The target is the ribosome-associated translation inhibitor RaiA from Candidatus Wolfebacteria.

Target sequence: MDMQINIKATNLELTPAIREYIEIKIGSLKRFLKRFEDKSEIEVFVEIARTTRHHHKGNVFYAEVTFSIGKKIFRAEHSDWNIRVAIDRVKDKLQEEIKKYKETKLKITKLK

Starting antibody Fv, each chain numbered sequentially: VH: QVQLQESGPGLVAPSQSLSITCTVSGFSYNPGGVNWVRQPPGKGLEWLGMIWSNGSTKYNSALKSRLSISKDNSKSQVFLKMNSLHTDDTARYYCARLLSNYLAYWGQGTTLTVSS VL: DIVLTQSPASLSASVGETVTITCRASGNVDVDLAWYQQKQGKSPQLLVYYVIYLADGVPSRFSGSGSGTQYSLKINSLQPEDFGSYYCQHSYDFPWTFGGGTKLEIK

In silico complex, binder last:
Amino acid sequence: MDMQINIKATNLELTPAIREYIEIKIGSLKRFLKRFEDKSEIEVFVEIARTTRHHHKGNVFYAEVTFSIGKKIFRAEHSDWNIRVAIDRVKDKLQEEIKKYKETKLKITKLK
Amino acid sequence: QVQLQESGPGLVAPSQSLSITCTVSGFSYNPGGVNWVRQPPGKGLEWLGMIWSNGSTKYNSALKSRLSISKDNSKSQVFLKMNSLHTDDTARYYCARLLSNYLAYWGQGTTLTVSS
Amino acid sequence: DIVLTQSPASLSASVGETVTITCRASGNVDVDLAWYQQKQGKSPQLLVYYVIYLADGVPSRFSGSGSGTQYSLKINSLQPEDFGSYYCQHSYDFPWTFGGGTKLEIK
């Protein structure tokens, strides 16, 4: 199973450190996608961004991740004052959504 | 927290073209996962299409010859364009964003009336 | 395209009753079935997704069930704020489609 991670940064420098952080954190979700083995490719689209609105309080960093596996989509987004925390929260949201998907599949299969 | 607001012309003549804008406020600079849904007066919801952050699109099969979804990253805006308008295109138009593959975040919608 | 047929198209019920709305798909939509609530003059709101999971803030009196081509939304102990329209929607394959809707009126 191949995972191709595509990263786009907006108003934010994509440093090697941030790229590595994304690849480790988002890449760690691969193990929860094993039941998609017959689909040979997972496309992952990551956007990270910083707002330029310096007068607004709150979370200035944004992360968004979309997993595309055939016709299945898992997407989450999060904003935070820290880009790495935003990435962590998106990873956690995606892991939870993948878990819910799997749990529903199991429930439906057991009823049949 | 993501916020969405639709804006459009309100009233348009038949055979003209429509452009409705979805402004994705807050902190997204390159909006993705934006969907368009319309609702004619007193009728149900109709999915029109979507655009991902990489610019890829999918469209409603019946309308795809008349639809175009695009975005302007510098303004955090997504555009719905529809040409050859008919009176039955009169509807409230919504933009919405995804959680997984479901429409979790909706704008308040903007009404389009197509009338001579 | 997968067509979603909702029934009933409309219904009236009293506060405290239990109602069930059904959604039949013309093809298998697996777990990719959601329900939306739309109150008069408001935008739709996600109610249930992945067939059974409640969206944040949705009361536990709502529940979803089903598999394959047959799905249901159940509302226990109906409240005045539950009146409005309900739509099922699939995201199994493109294009995504909505059911025709069910209007719920409180007696």
């Amino acid at each position: 199973m191949d995972m191709q991670i595509n990263i786009k940064a907006t108003n934010l420098e994509l440093t090697p450190a941030i790229r590595e952080y994304i690849e480790i954190k988002i890449g760690s979700l691969k193990r929860f996608l094993k039941r998609f083995e017959d689909k040979s490719e997972i496309e992952v689209f990551v956007e990270i961004a910083r707002t330029t609105r310096h007068h607004h309080k709150g979370n200035v960093f944004y992360a968004e991740v979309t997993f595309s596996i055939g016709k299945k989509i898992f997407r989450a987004e999060h904003s935070d004052w820290n880009i790495r925390v935003a990435i962590d929260r998106v990873k956690d949201k995606l892991q939870e959504e993948i878990k819910k998907y799997k749990e529903t599949k199991l429930k439906i299969t057991k009823l049949k | 927290q993501v916020q969405l607001q639709e804006s459009g012309p309100g009233l348009v003549a038949p055979s003209q073209s429509l452009s409705i804008t979805c402004t994705v406020s807050g902190f997204s600079y390159n909006p993705g996962g934006v969907n368009w849904v319309r609702q004619p007066p007193g009728k149900g919801l109709e999915w029109l299409g979507m655009i991902w952050s990489n610019g890829s699109t999918k469209y409603n099969s019946a309308l795809k010859s008349r639809l175009s979804i695009s975005k302007d990253n510098s303004k955090s805006q997504v555009f719905l364009k529809m040409n050859s308008l008919h009176t039955d295109d009169t509807a409230r138009y919504y933009c919405a964003r995804l959680l997984s593959n479901y429409l979790a975040y909706w704008g308040q919608g903007t009404t389009l009336t197509v009338s001579s | 395209d997968i067509v979603l047929t909702q029934s009933p198209a409309s219904l009236s019920a009293s506060v405290g009753e239990t109602v069930t709305i059904t959604c039949r798909a013309s093809g298998n939509v697996d777990v990719d079935l959601a329900w939306y609530q739309q109150k008069q003059g408001k935008s739709p709101q996600l109610l249930v997704y992945y067939v059974i999971y409640l969206a944040d803030g949705v009361p536990s009196r709502f529940s979803g069930s089903g598999s394959g081509t047959q799905y249901s939304l159940k509302i226990n102990s109906l409240q005045p704020e539950d009146f409005g329209s309900y739509y099922c929607q699939h995201s199994y394959d493109f294009p995504w489609t909505f059911g025709g809707g069910t209007k719920l009126e409180i007696k």

None of the antibodies described here has been made or tested; every structure and every effect on binding is a computed prediction.

## Trial 1: VH G33->W/VL I52->L

The starting antibody is the first reference. Its VH G33, in CDR-H1, only grazes the target's R75, and VL I52, in CDR-L2, has slight contact with the target's T104 and K107. This mutant changes both.

The modelled interaction gets stronger, and the double mutant becomes the reference. VH W33 now packs against target T66, I73 and R75, while VL L52 sits firmly on T104 and K107. A few contacts elsewhere are lost, including VH V2 on target E77. Tryptophan probably helps by offering a broad aromatic surface where glycine has no side chain, but the two changes were made together and their shares can't be separated.

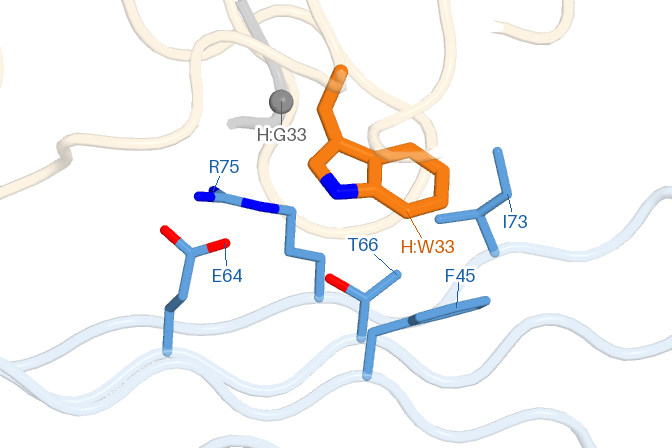
Close-up of VH G33->W, with the old side chain in gray, the new one in orange and target residues F45, E64, T66, I73 and R75 in blue. In every panel, a dashed line is a polar contact in that particular model; the text goes by what most predictions agree on, which may be fewer bonds.

## Trial 2: VL Y92->F

VL Y92, in CDR-L3, lies at the edge of the interface, making light contact with target K71 and K72. The change to phenylalanine removes only its hydroxyl.

The prediction is essentially unchanged, so the reference stays. F92 touches the same two lysines just as lightly. The hydroxyl had no hydrogen bond to the target, which probably explains why losing it costs nothing.

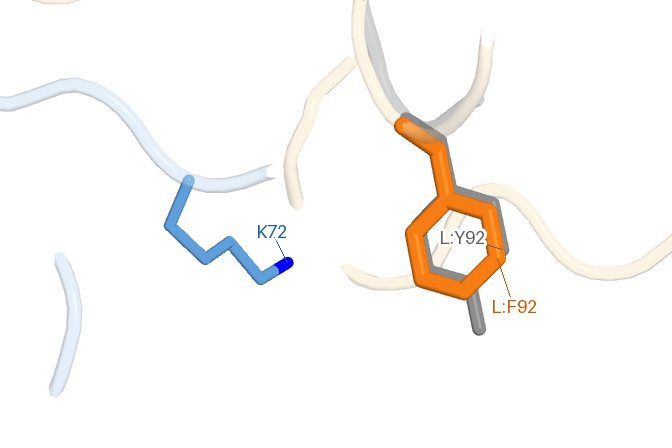
Close-up of VL Y92->F beside target K72.

## Trial 3: VH L99->G

VH L99 is in CDR-H3, and in the reference its only contact is a light one with target R75. Glycine takes away the whole side chain.

This mutant outperforms the reference in silico and replaces it. G99 still just brushes R75. Around it, VH S28 gains a hydrogen bond to target E47, while VH S100 gives up a backbone pairing with R75 and VH F27 its packing on T51. The leucine was evidently contributing little, but the contacts don't show why removing it should help.

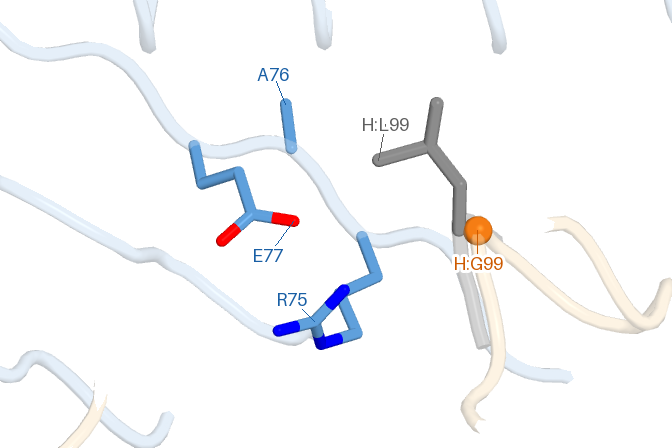
Close-up of VH L99->G near target R75, A76 and E77.

## Trial 4: VH S100->Y

VH S100, also in CDR-H3, is small and busy: it packs on target F74, and its side chain hydrogen-bonds to the backbone of R75 and to E97. Tyrosine is far larger.

The modelled interaction gets weaker, and the change is not kept. Y100 packs on target K93 and E97 instead, with none of serine's contacts to F74 and R75 and no hydrogen bond to E97. Its bulk probably can't occupy the small space that serine used.

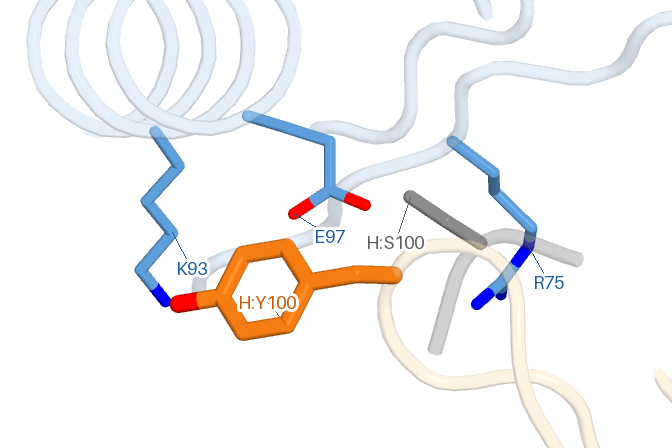
Close-up of VH S100->Y, the old binder laid onto the new pose, with target R75, K93 and E97.

## Trial 5: VH R97->S

VH R97, in CDR-H3, forms a salt bridge with target E64, although it also sits near the like-charged R75. Serine is short and uncharged.

The serine mutant underperforms in silico, and the reference stands. S97 keeps only a slight contact with R75. Hydrogen bonds from VH S100 and VL Y49 to target E97 disappear too, though VL D32 gains one to Y101. The likeliest cost is the lost charge pairing with E64, which serine can't replace.

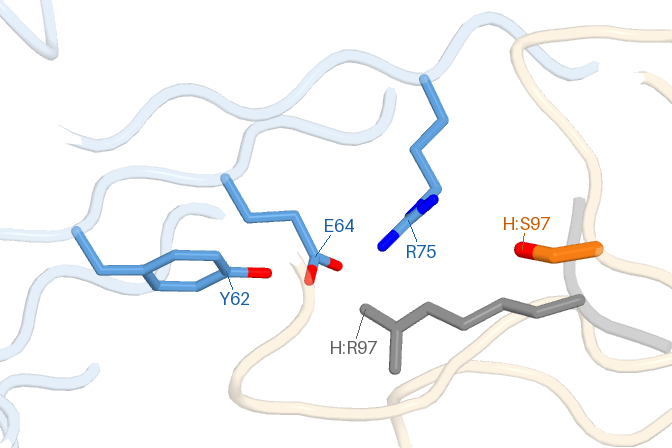
Close-up of VH R97->S with target Y62, E64 and R75.

## Trial 6: VL F94->Y

VL F94, in CDR-L3, has no lasting contact with the target. Tyrosine keeps the aromatic ring and adds a hydroxyl.

Here the modelled interaction gets stronger, and the mutant becomes the reference. Y94 itself makes only slight contact with target I73. The clearer gains are in VH: N30 packs on target K8, and W52 on F45 and S68. Nothing in Y94's own contacts explains the result.

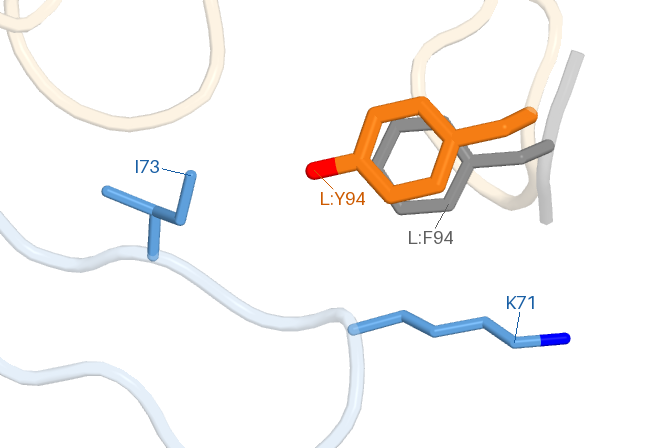
Close-up of VL F94->Y with target K71 and I73.

## Trial 7: VH S100->R

The change returns to VH S100, which still packs on target F74 and hydrogen-bonds to E97 and the R75 backbone. Arginine is long and positively charged, and acidic residues lie nearby.

The modelled interaction becomes much weaker, so the reference is kept. R100 does form salt bridges with target E96 and E97, but it also sits near the like-charged K100. VH W52 loses its packing on F45 and S68, and VH N101 its backbone pairing with I73. The new charge pairs apparently don't repay the cost of putting such a large side chain in serine's place.

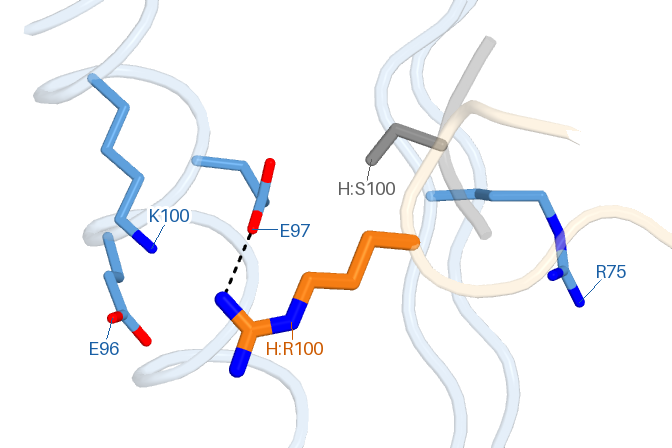
Close-up of VH S100->R, the old binder laid onto the new pose, with target R75, E96, E97 and K100.

## Trial 8: VH G99->V/N101->F

Both changes are in CDR-H3. VH G99 lightly touches target R75, and the backbone of VH N101 hydrogen-bonds with the backbone of I73.

The double mutant falls far below the reference and is dropped. V99 still makes only light contact with R75. F101 packs on target K72 and Y101, but the pairing with I73 is gone, as is the packing of VH W33 on F45 and VH N30 on K8. Two bulkier side chains probably disturb the loop, though this pair can't show which does more harm.

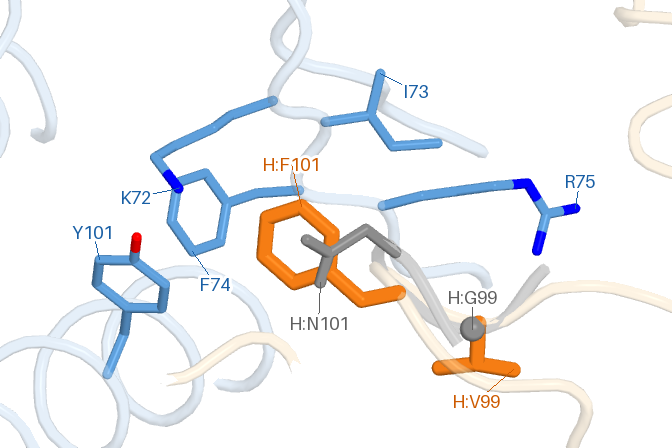
Close-up of VH G99->V/N101->F with target K72, I73, F74, R75 and Y101.

## Trial 9: VH Y105->H/VL Y53->K

VH Y105, late in CDR-H3, has slight contact with target R75 and E77. VL Y53, in CDR-L2, packs on target K100 and hydrogen-bonds to E103.

Together the changes leave the prediction about level, and the reference remains. H105 has no steady contact. K53 still packs on K100 and now forms a salt bridge with E103, so one polar link to that acid probably stands in for another.

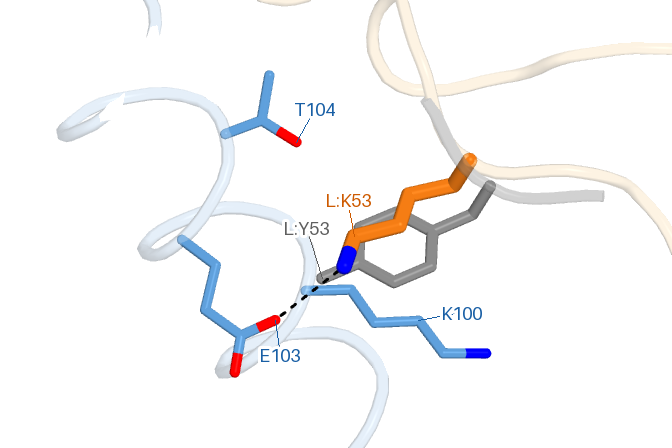
Close-up of VL Y53->K with target K100, E103 and T104.

## Trial 10: VH Y105->N

This mutant changes VH Y105 alone, the residue with only light contact to target R75 and E77. Asparagine is smaller and has no ring.

No real difference is predicted, and the reference is retained. N105 makes no steady contact, while VH N101 gains packing on target K72 and I73 and a side-chain hydrogen bond to the I73 backbone. Y105 probably had little to lose.

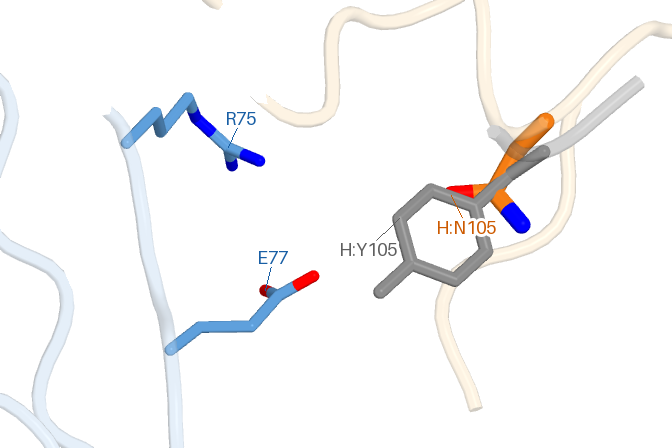
Close-up of VH Y105->N with target R75 and E77.

## Trial 11: VH R97->E

In the reference, VH R97 hydrogen-bonds to target Y62 and forms the salt bridge with E64, with R75 close by. Glutamate reverses its charge.

The modelled interaction weakens, and the change is not carried forward. The new VH glutamate packs on target R75 and forms a salt bridge with it, but it now sits near E64, an acid like itself. Repulsion there, in place of attraction, probably outweighs the new link to R75.

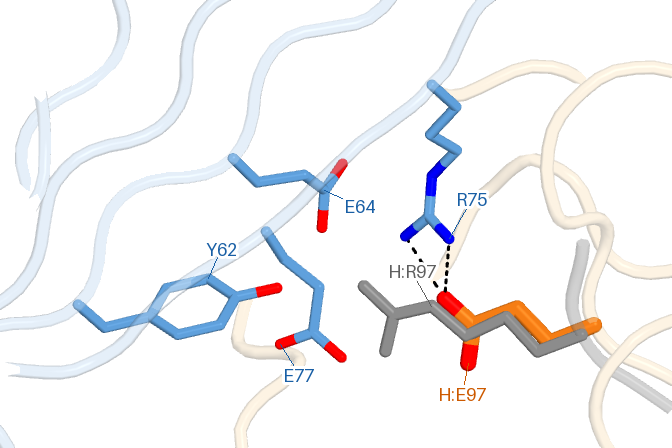
Close-up of VH R97->E with target Y62, E64, R75 and E77.

## Trial 12: VH S28->R

VH S28, in CDR-H1, has only light contact with target E47. Arginine reaches much farther.

The prediction holds steady, so the reference does not change. R28 packs on target T10 and hydrogen-bonds to N11, but neighboring VH Y29 loses its packing on T10 and T51 while gaining some on Y62. The new contacts seem to be offset by those given up.

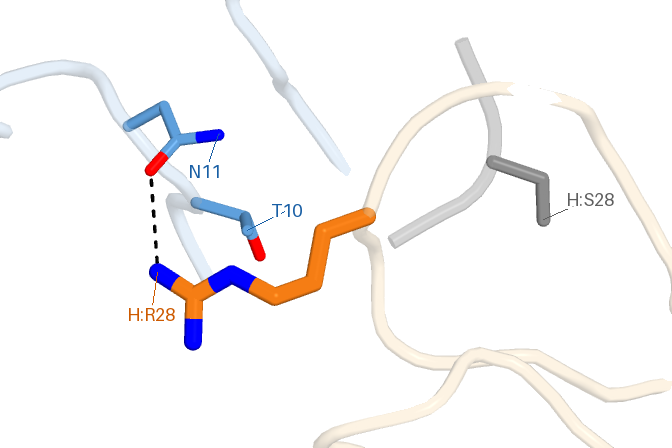
Close-up of VH S28->R, the old binder laid onto the new pose, with target T10 and N11.

## Trial 13: VH Y102->H

VH Y102, in CDR-H3, hydrogen-bonds to target E97. Histidine is smaller but can also be polar.

This mutant performs on a par with the reference, which stays in place. H102 only skims E97. VH S100 loses its packing on F74 and its hydrogen bond to E97, though it now packs on E97, and VH N101 trades its backbone pairing with I73 for packing. With so many contacts rearranged, they don't explain why the prediction barely moves.

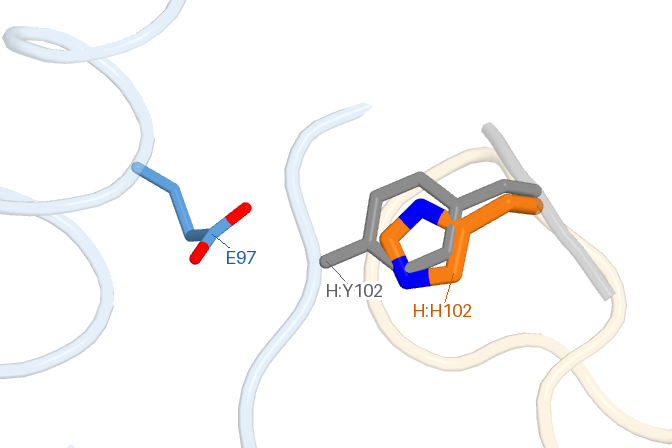
Close-up of VH Y102->H with target E97.

## Trial 14: VH F27->S/G99->D

VH F27, in CDR-H1, packs on target Y62 and S79. VH G99 has its usual slight contact with R75. The first change removes an aromatic ring, and the second adds a negative charge.

The modelled interaction is much weaker, and neither change is kept. The backbone of S27 hydrogen-bonds to S79, but the packing is gone; D99 still barely meets R75. VH W33 and W52 also lose their packing on F45. Serine is probably too small to replace the phenylalanine, but the aspartate may be just as much to blame.

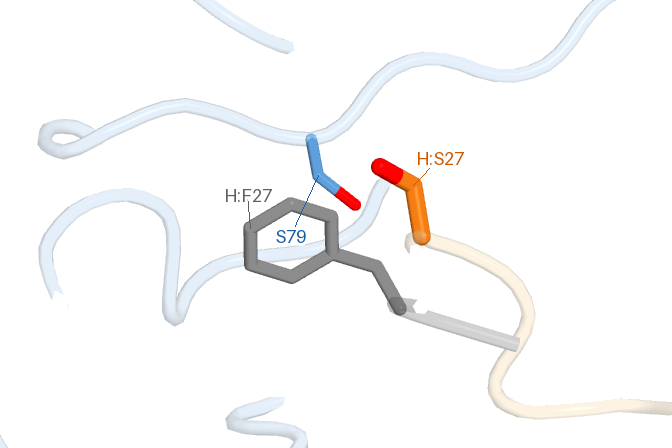
Close-up of VH F27->S, the old binder laid onto the new pose, with target S79.

## Trial 15: VH Y29->W

VH Y29, in CDR-H1, packs on target T10, A49 and T51 and hydrogen-bonds to T51. Tryptophan is a larger aromatic.

The two are predicted to be about equal, so the reference stands. W29 still packs on T10 and T51, without the contact to A49 or the hydrogen bond. Another flat aromatic side chain probably preserves enough of the packing.

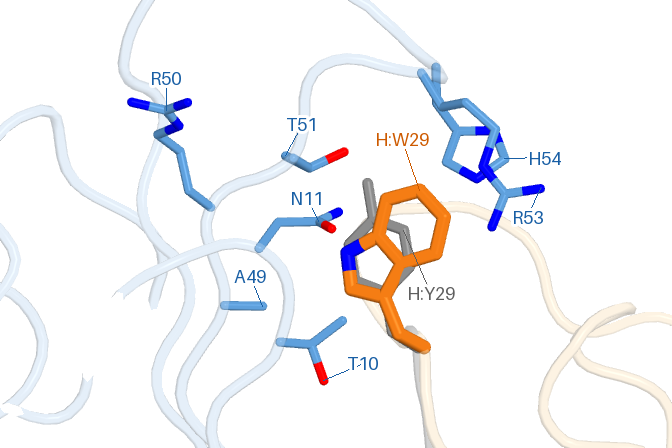
Close-up of VH Y29->W with target T10, N11, A49, R50, T51, R53 and H54.

## Trial 16: VH S100->Y/VL D93->S

Tyrosine is tried again at VH 100, where serine contacts target F74, R75 and E97. It is joined by a change at VL D93, in CDR-L3, which packs on target K71 and forms a salt bridge with it.

The pair underperforms by a wide margin, and the reference is unchanged. Y100 packs only on E97, and S93 merely touches K71. VH W33 also loses F45. Tyrosine at VH 100 already looked unfavorable alone; losing the charge pair with K71 may add to the damage, but that change was never isolated.

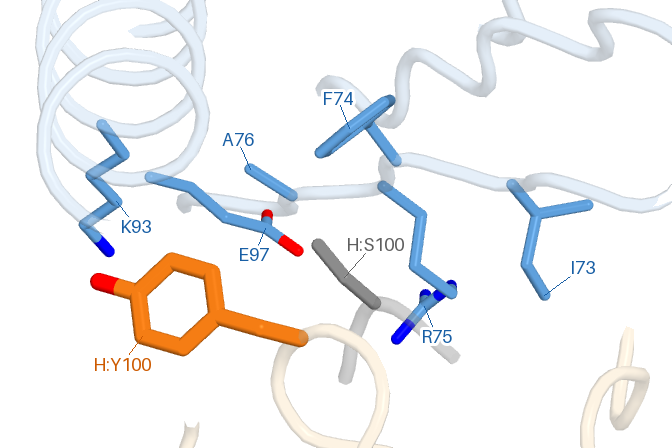
Close-up of VH S100->Y with target I73, F74, R75, A76, K93 and E97.

## Trial 17: VL Y92->R

VL Y92 still has only light contact with target K71 and K72. Arginine brings a positive charge toward two lysines.

Even so, the prediction stays about where it was, and the reference is kept. R92 sits near the like-charged K72, while VL D32 gains a hydrogen bond to Y101 and VL S67 packs on I108. At this lightly engaged position, the unfavorable charge probably matters little.

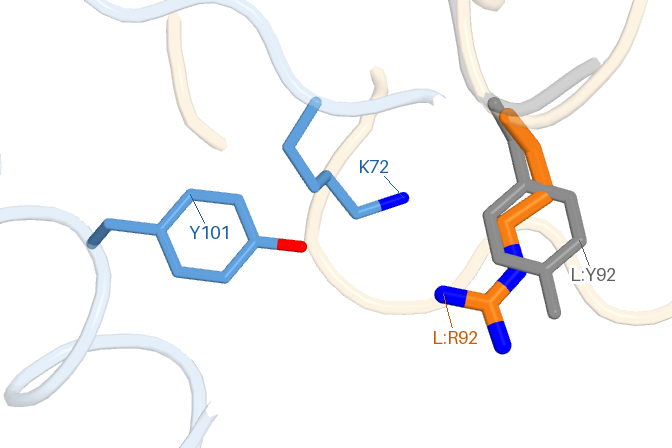
Close-up of VL Y92->R with target K72 and Y101.

## Trial 18: VH R97->H/N101->M

VH R97 holds target E64 by a salt bridge and Y62 by a hydrogen bond, and VH N101 pairs with I73 backbone to backbone. Both change here.

The modelled interaction gets weaker, and the reference survives. H97 has only slight contact with R75 and E77. M101 packs on I73 but loses the backbone pairing, and VH W33 and W52 come away from F45. Histidine's failure to restore the link to E64 is a likely part of the cost, though the methionine may share it.

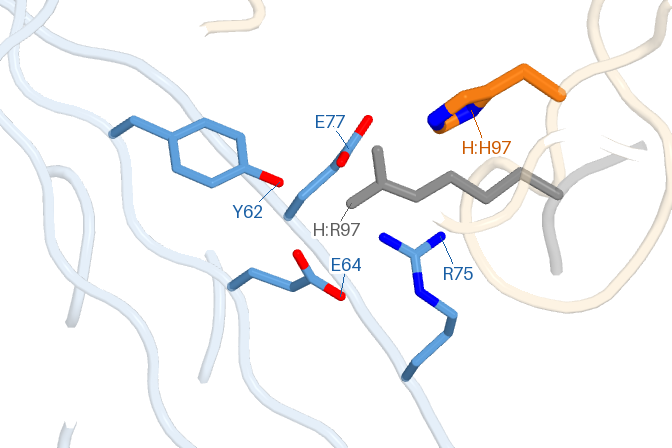
Close-up of VH R97->H with target Y62, E64, R75 and E77.

## The final design

The best design is the mutant from trial 6. It carries VH G33->W/L99->G and VL I52->L/F94->Y, and its interaction is predicted to be much stronger than that of the starting antibody.

Final sequence: VH: QVQLQESGPGLVAPSQSLSITCTVSGFSYNPGWVNWVRQPPGKGLEWLGMIWSNGSTKYNSALKSRLSISKDNSKSQVFLKMNSLHTDDTARYYCARLGSNYLAYWGQGTTLTVSS VL: DIVLTQSPASLSASVGETVTITCRASGNVDVDLAWYQQKQGKSPQLLVYYVLYLADGVPSRFSGSGSGTQYSLKINSLQPEDFGSYYCQHSYDYPWTFGGGTKLEIK

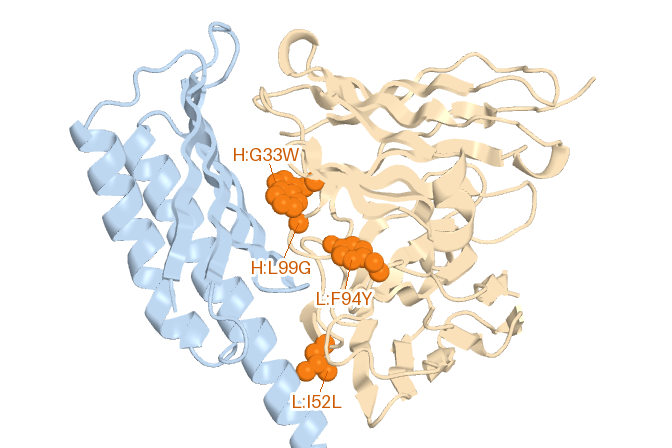
The whole final complex, with the target in pale blue, the binder in pale orange and the side chains that differ from the start as orange spheres.

## What this target wants from a binder

The predictions favor a positive charge at VH 97, facing target E64. Serine and glutamate each weaken the modelled interaction, as does histidine alongside a second change. They also favor a small polar residue at VH 100, where serine reaches F74, R75 and E97; tyrosine and arginine both do worse, even when arginine finds acidic partners.

Glycine at VH 99 is preferred to leucine. Valine and aspartate there appear only in poor double mutants, so the case against them is weaker. The same caution applies to keeping VH N101, whose backbone pairs with I73, and VH F27, which packs on Y62 and S79.

Aromatic side chains suit the surface around F45, T66 and I73, where VH W33 and W52 pack, although W33 arrived together with VL L52. At VH 29, tyrosine and tryptophan serve equally well.

On the VL side, the target is rich in lysine. D30 and D32 form salt bridges with K72, D30 also with K105, and D93 with K71. Acidic residues make sense there, but only D93 was changed, and never alone. Y49 and Y50 pack on K100 and were not tested.

VH 28, 102 and 105 and VL 92 tolerate the changes tried, and VL 53 appears to accept lysine. What to avoid is bulk at VH 100, an acid facing E64, and the assumption that a new contact is a gain: several mutants gain contacts and are still predicted to bind no better.